The surface this binder covers on an acyl-CoA synthetase from Bacilli is a patchwork of helices, strands and loops, where acidic and basic side chains lie among aromatic and aliphatic ones.

Target sequence: MFFIVDRRKEMIITGGENVLPSEVEAVLTTHPLVAQGVVLSFDSPKYGESVAAAVVLTEDDPDFEQKLDEHMREKLAGYKVPRMYLKVTHMPLNSTSKPDKLELQKLMNQKAQDGKAHADEI

Starting design, a 70-residue minibinder: SREELIERIVNRVKELKERYERYYGDRSFDYDDPYDFILIKSRISSGILKYFESEEDAEEFRRIIKEALQ

The predicted pose of the binder on its target:
């Protein structure tokens, strides 16, 4: 079944649990701060596959990650809640005009590696 | 006071440790892991973080988090 195969390709497996990005995205986009949201996996050496989100905000808020975390935890089981949020000014798009998840994964890894530099605007 | 800010950071880090570690079994936060560090930092309010902006303050901030995770 093409439907089942397509669902598996997008599924995130974290801590032995299955997470559908579309379910998480549906909750994420109900928050007033979220203009656009894309849920994807990112890999780290320690955790393997984890849930993450890239967001375009409706307004600047230096505490958006904490506010979104609280929002998502009210509505989803904890393992479905993104561990990392990436703020982007524009959602990067691939050649088919869909969110470019490979580019988003690169930006998320860069954010984590740059976190110790303390040049972030928080 | 600065001591009060440190206590708020420590309490927040301990809360985050308890919250996130129950979902990953025996995997604990590791301050030296950049993904754990950015998660922790992103969940501390900007009103607290603004007092740790210098390089010396940033080193102190890292020590506070590392000790709270032990």

All structures and effects described here come from a prediction model, and real binding may differ.

The binder's second helix runs across target Arg83, Met84 and Ala112. Its first helix lies by target Asp69 and Arg73, and the loop between them meets target Lys46 and Tyr47. Each round makes mutations in the incumbent, the best binder so far, and is judged against it.

In round 1, R12Q, L39M and R43Y are predicted to lower binding sharply. The variant has no reliable pose. In the incumbent, binder Arg43 forms a salt bridge with target Asp69 and hydrogen bonds to the backbone of Pro82 and Arg83. Tyrosine cannot supply that charge, a plausible cause, though two other positions change with it.

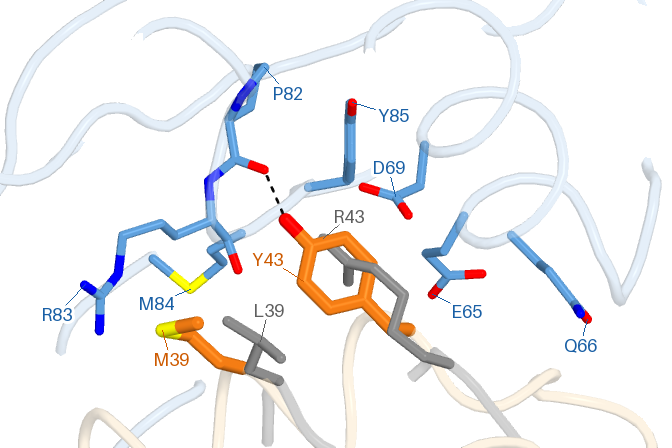
R43Y and L39M beside target Asp69, Arg83 and Tyr85, with old side chains gray, new ones orange and target residues blue. Each close-up shows one of several predicted models, with close polar atoms joined by dashes; the text follows the consensus of the predictions, so the two can differ.

The binder bearing R27F, D33L and S46D, in round 2, is expected to stick far less well than the incumbent. The model cannot place it with confidence. Binder Ser46 hydrogen bonds to target Asp63, so an aspartate there may be repelled. The other mutations put greasy side chains on the loop beside target Lys46 and Tyr47.

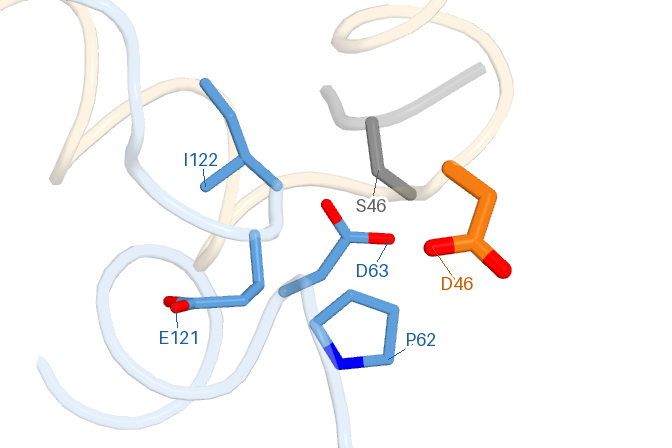
S46D, overlaid on the incumbent's pose, near target Pro62 and Asp63.

Round 3 changes the binder by R19E, Y20F and S46P. What follows for predicted binding is severe impairment. No dependable pose emerges. Glu19 reverses a charge that pairs with target Asp69, Phe20 lacks the hydroxyl that bonds to target Asp69 and Arg73, and Pro46 cannot donate a hydrogen bond to target Asp63. Any of these could contribute.

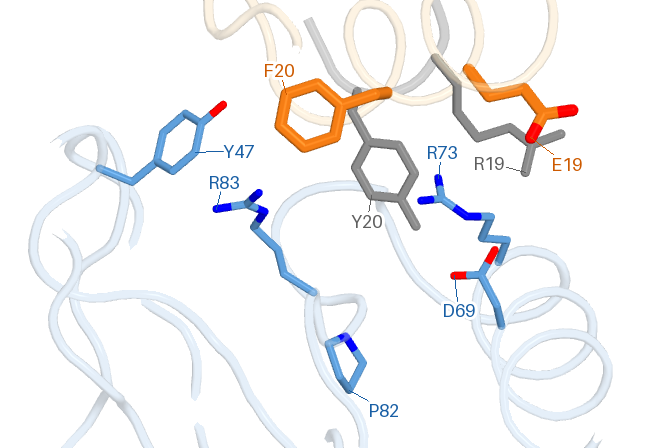
Y20F and R19E by target Asp69 and Arg73.

In round 4, Y24F, R43Y and S46N lower computed binding steeply. The binder's placement is again uncertain. Losing Arg43 is the feature shared with round 1, but binder position 24, against target Arg83, and position 46, against target Pro62 and Asp63, remain suspects too.

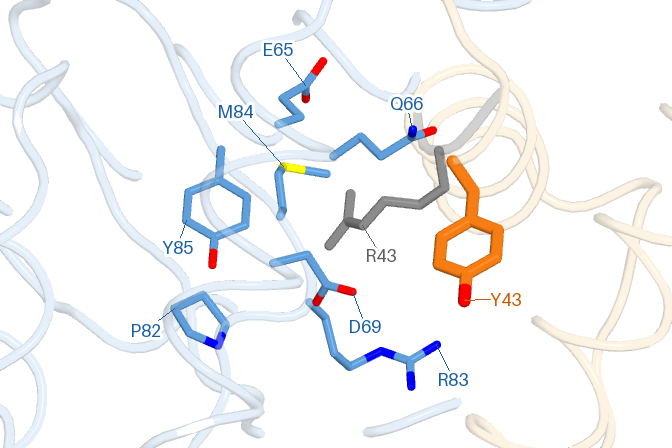
R43Y, overlaid on the incumbent's pose, among target Asp69, Pro82, Arg83 and Tyr85.

The binder bearing I38Y, in round 5, is predicted to hold the target better than the incumbent. Ile38, on the second helix, only packs against target Lys111 and Ala112. Tyrosine keeps Lys111, reaches Met84, and hydrogen bonds to target Glu65 and the backbone of Tyr85. A ring with a polar tip seems to suit this partly greasy, partly polar site. Although binder Tyr20 loses its bond to target Asp69, I38Y is carried forward.

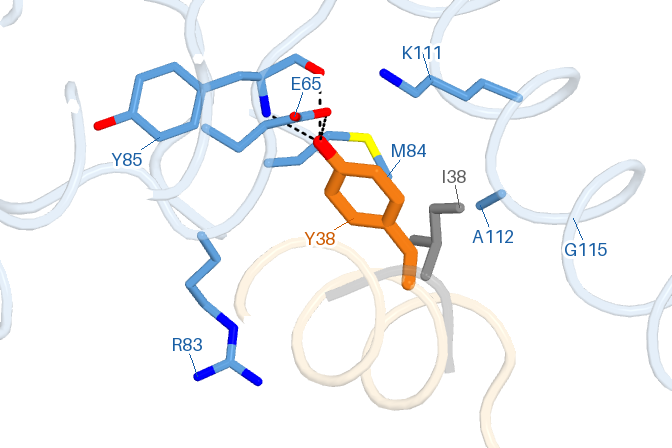
I38Y among target Glu65, Met84, Tyr85 and Lys111.

Round 6 introduces Y24W, D33Q and L39I. The modelled result is a large impairment of binding. Binder position 24 trades contacts with target Thr14 and Gly15 for packing on Arg83. Gln33 touches target Lys46, and position 39 stays against target Arg83. Meanwhile binder Asp36 loses its salt bridge to that arginine, which may matter, but the loss cannot be traced to one mutation.

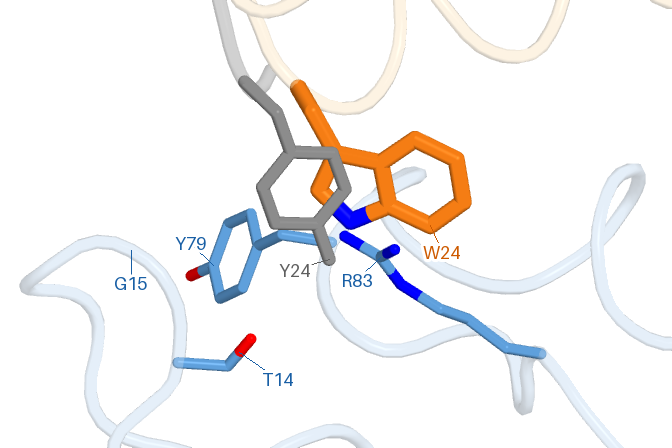
Y24W near target Thr14, Gly15 and Arg83.

In round 7, Y38R, L39A and S45K are expected to weaken binding greatly. No trustworthy complex results. Arg38 gives up the tyrosine ring and brings positive charge toward target Lys111, while Ala39 offers target Arg83 little to rest on. Both look unfavorable, and the part played by Lys45 is unknown.

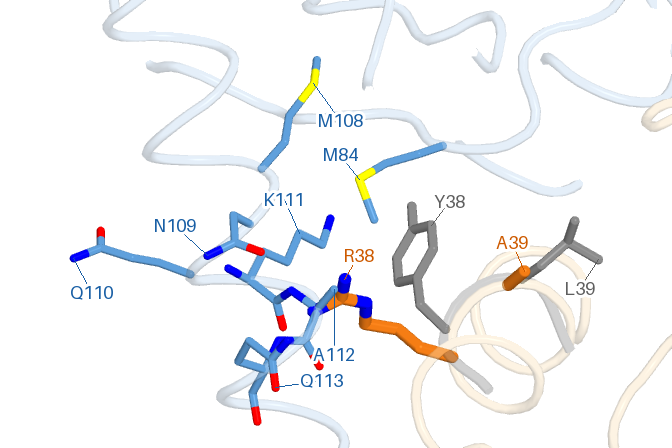
Y38R and L39A, overlaid on the incumbent's pose, near target Met84, Lys111 and Ala112.

The binder bearing R43Q, in round 8, sticks far worse than the incumbent in the prediction. This mutation alone is enough to leave the pose unresolved. Glutamine can hydrogen bond, but it is shorter and neutral. The site apparently needs arginine's reach and charge to engage target Asp69 and the nearby backbone together, which also fits the tyrosine variants.

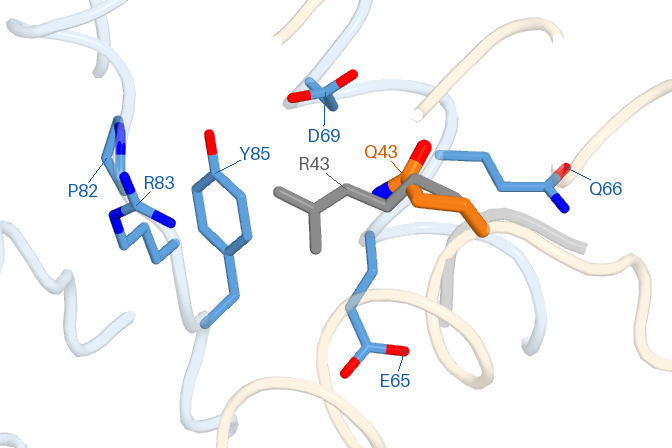
R43Q by target Asp69, Pro82, Arg83 and Tyr85.

For round 9 the binder takes E15W, R19K and L39F. Predicted binding is badly impaired. The model finds no convincing arrangement. Binder Glu15 has no lasting target contact, and Lys19 preserves the charge beside target Asp69. Phe39 might crowd target Arg83, but the contacts do not settle the cause.

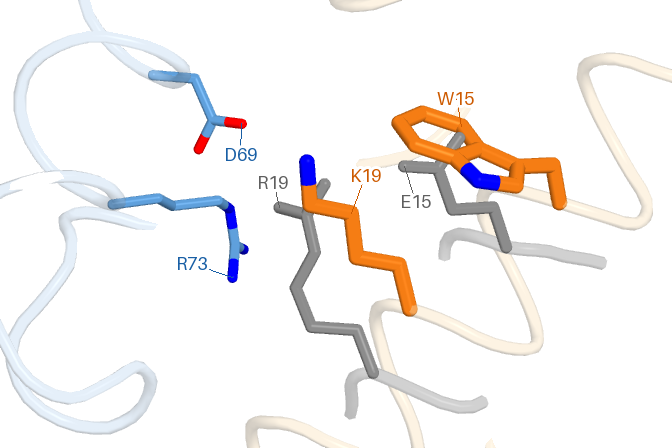
R19K and E15W near target Asp69 and Arg73.

In round 10, S54I lowers predicted binding. Binder Ser54 sits in a loop and only grazes target Ile122, and isoleucine makes no persistent contact. Binder Tyr24 gains packing on target Arg83, so the contacts leave the decline unexplained.

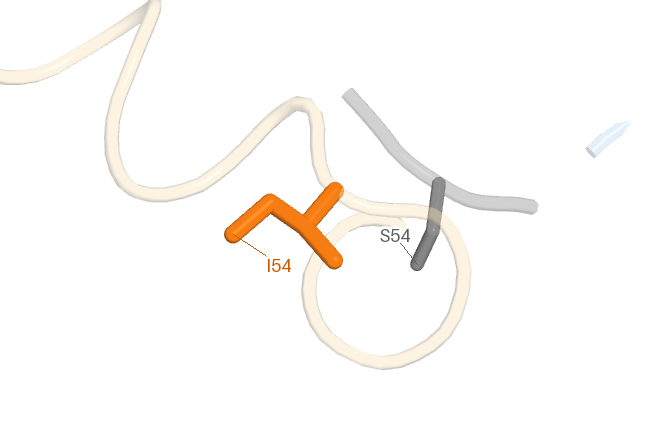
S54I, with no target residue near enough to draw.

The binder bearing D36K, R43H and R62Y, in round 11, is computed to stick much more weakly than the incumbent. It has no clear docking position. Every mutation removes salt bridging: binder Asp36 with target Lys46 and Arg83, binder Arg43 with target Asp69, and binder Arg62 with target Asp120. Lys36 would also face like charges. Given round 8, losing Arg43 may be sufficient.

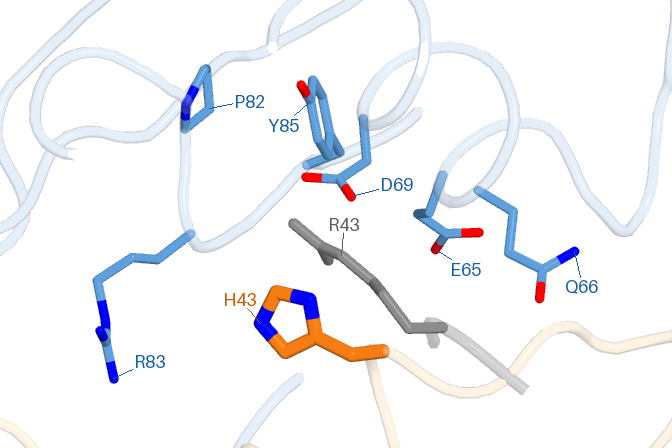
R43H, overlaid on the incumbent's pose, by target Asp69, Pro82 and Arg83.

Round 12 alters the binder by Y23M, Y24W and R27G. What follows is an enhancement of predicted binding. On the first helix, Tyr23 packs on target Gly78 and Tyr79 and bonds to the Gly78 backbone. The flexible Met23 instead lies across target Arg73, Gly78 and Val81, while Trp24 takes over the backbone bond and packs on target Arg83. Gly27 gives up contact with target Tyr47.

Elsewhere, binder Arg12 bonds to target Gln66, and binder Tyr20 regains target Asp69 as Arg19 loses its salt bridge there. Y24W also appears in round 6, so its value may depend on its neighbors. All three mutations are carried forward.

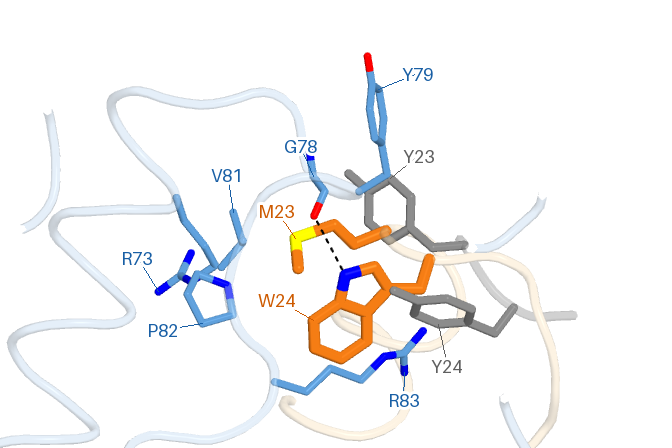
Y24W and Y23M by target Arg73, Gly78, Val81 and Arg83, with the old binder overlaid on the new pose.

In round 13, D26T, D33E and S42Y cut expected binding heavily. The pose becomes unreliable. Thr26 cannot keep the salt bridge from binder Asp26 to target Arg83, Glu33 lengthens a side chain against target Lys46, and Tyr42 may be too bulky where serine meets target Glu65. Their effects cannot be separated.

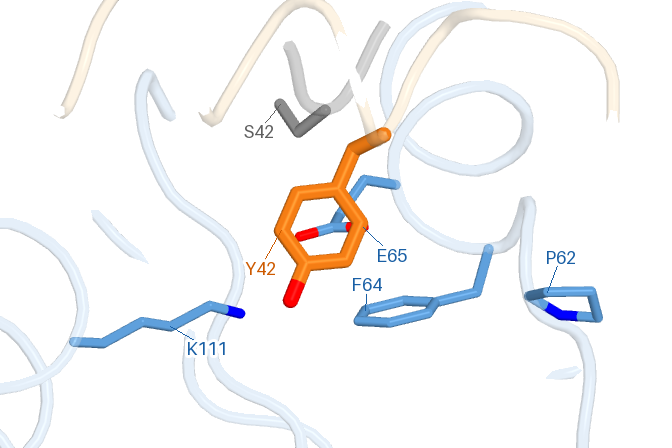
S42Y, overlaid on the incumbent's pose, near target Pro62, Glu65 and Lys111.

The binder bearing K41R, in round 14, is predicted to stick about as well as the incumbent. Neither side chain holds a contact with the target from this spot on the second helix, and the charge is unchanged. The incumbent keeps Lys41.

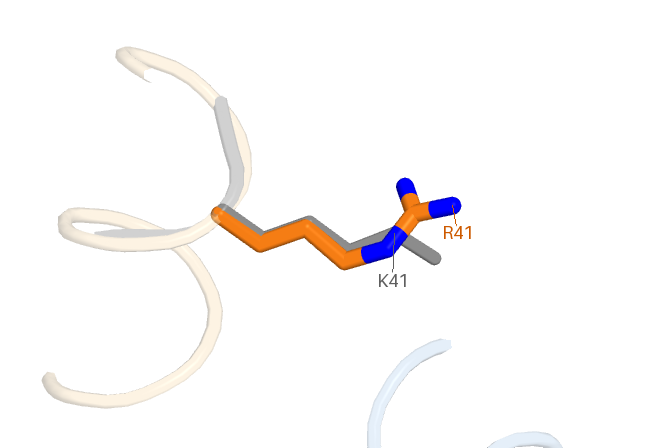
K41R, with no target residue within drawing range.

Round 15 changes the binder by M23Y. The consequence for modelled binding is a large impairment. The restored tyrosine touches only target Gly78, abandoning Arg73 and Val81. Binder Trp24 loses its bond to the target backbone, and binder Arg12 its bond to target Gln66. This isolates a contribution from Met23, which probably fits beside Trp24 better than a second ring does.

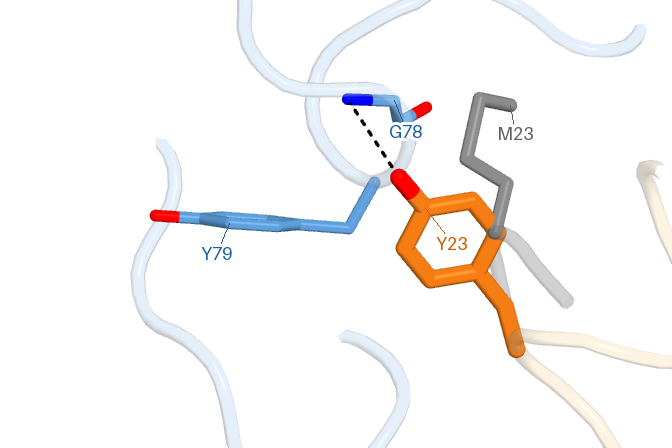
M23Y by target Gly78 and Tyr79, with the old binder overlaid on the new pose.

In round 16, F29A, Y35H and F37W are predicted to reduce binding drastically. The model settles on no firm placement. Binder Tyr35 packs on target Phe42, Ser44 and Ala112 and bonds to Asn109, a span histidine may be too small to cover. Trp37 adds bulk by target Lys116 and Ala119, and removing binder Phe29, which only brushes the target, could unsettle its loop.

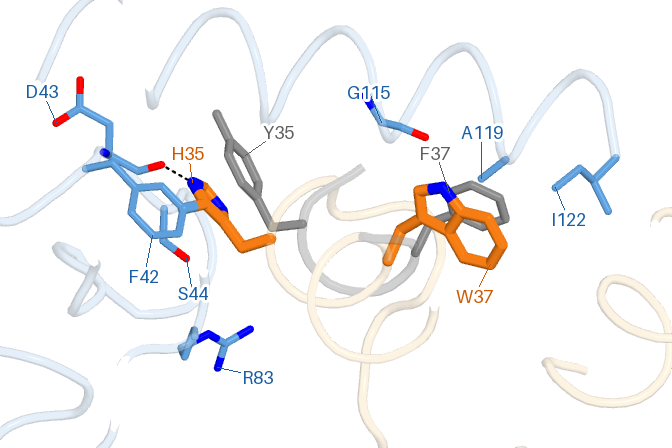
Y35H and F37W near target Phe42, Ser44 and Ala119.

The binder bearing Y20I, Y35F and S45D, in round 17, is expected to stick less well than the incumbent. Ile20 loses the contacts with target Asp69 and Arg73. Phe35 still packs well, now also against target Tyr47, Arg83 and Met84, but cannot bond to Asn109. Asp45 sits near the like charge of target Asp63. Lost hydroxyls and repulsion may share the cost.

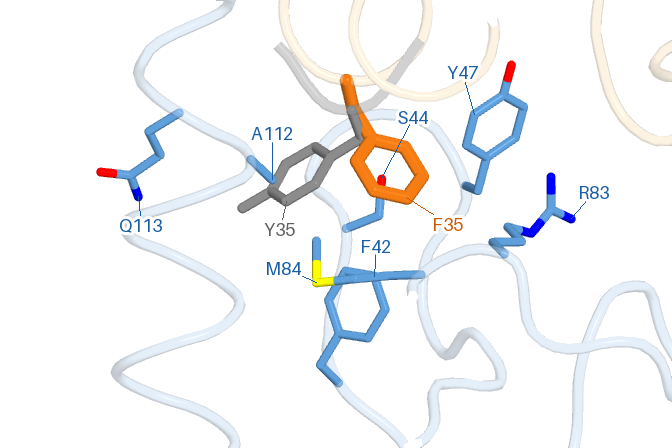
Y35F among target Phe42, Tyr47, Met84 and Ala112.

Round 18 brings Y20V, D26E and D32N. Computed binding suffers a major impairment. The complex is left poorly defined. Val20 cannot hydrogen bond to target Asp69, Asn32 removes the charge paired with target Lys116, and Glu26 may overreach beside target Arg83. Replacing binder Tyr20 again accompanies a loss, though never as a lone mutation.

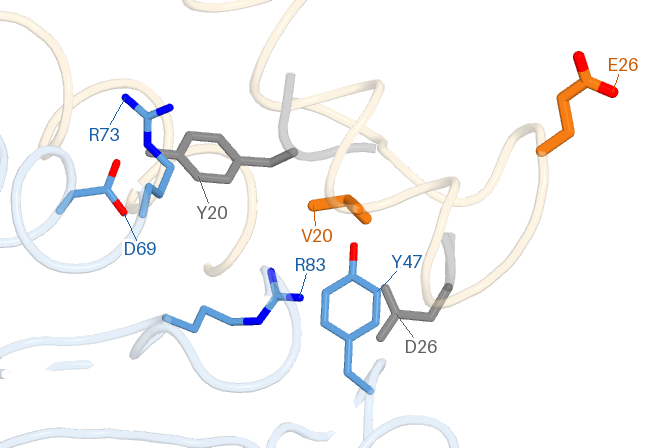
Y20V and D26E by target Tyr47, Asp69, Arg73 and Arg83.

In round 19, R19I, L39I and K41R raise predicted binding. Binder Arg19, no longer paired with target Asp69, sits against the like charge of target Arg73. Isoleucine keeps the packing without that repulsion. Ile39 adds target Met84 to its contact with Arg83, and Arg41 now bonds to the backbone of target Glu121 and packs on Ile122. Since K41R is neutral alone and L39I also appears in round 6, the gain may depend on the combination. All three are carried forward.

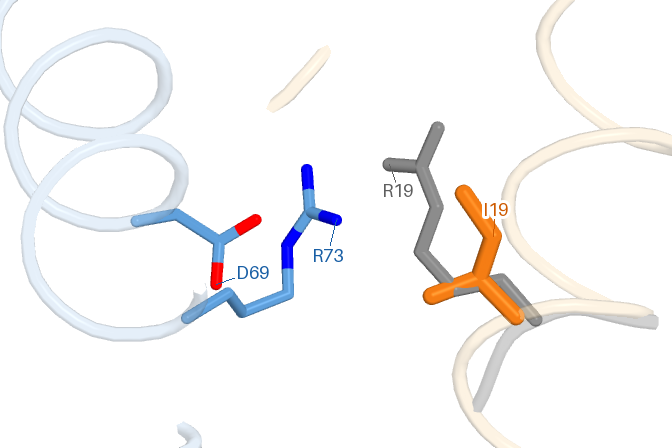
R19I beside target Asp69 and Arg73.

This design is the best overall, with a confidently modelled interface and predicted binding far above the start. It carries R19I, Y23M, Y24W, R27G, I38Y, L39I and K41R.

Final design: SREELIERIVNRVKELKEIYERMWGDGSFDYDDPYDFYIIRSRISSGILKYFESEEDAEEFRRIIKEALQ

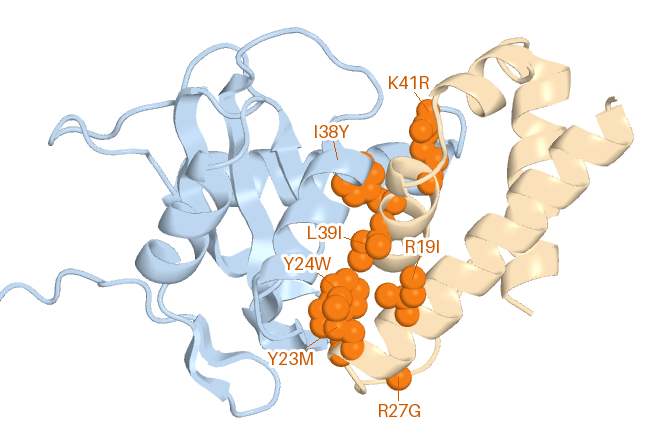
The whole final complex, with the target pale blue, the binder pale orange and side chains that differ from the start as orange spheres.

The predictions favor a binder with Arg43 engaging target Asp69 and the Arg83 backbone, Tyr38 reaching target Met84 and the Tyr85 backbone, and a flexible, nonpolar Met23 over target Gly78 and Val81, alongside Trp24. Single mutations support the choices at 43, 38 and 23.

With less certainty, they favor binder tyrosines at 20 and 35 for target Asp69 and Asn109, aspartates at 26 and 36 for target Arg83 and Lys46, and small, polar Ser46 at target Asp63. Isoleucines at binder positions 19 and 39 and arginine at 41 work as a set. The predictions argue against replacing binder Arg43, putting tyrosine at 23 beside Trp24, or putting isoleucine at 54. They also suggest avoiding acids near target Asp63 and unpaired positive charges beside target Arg73 or Lys111.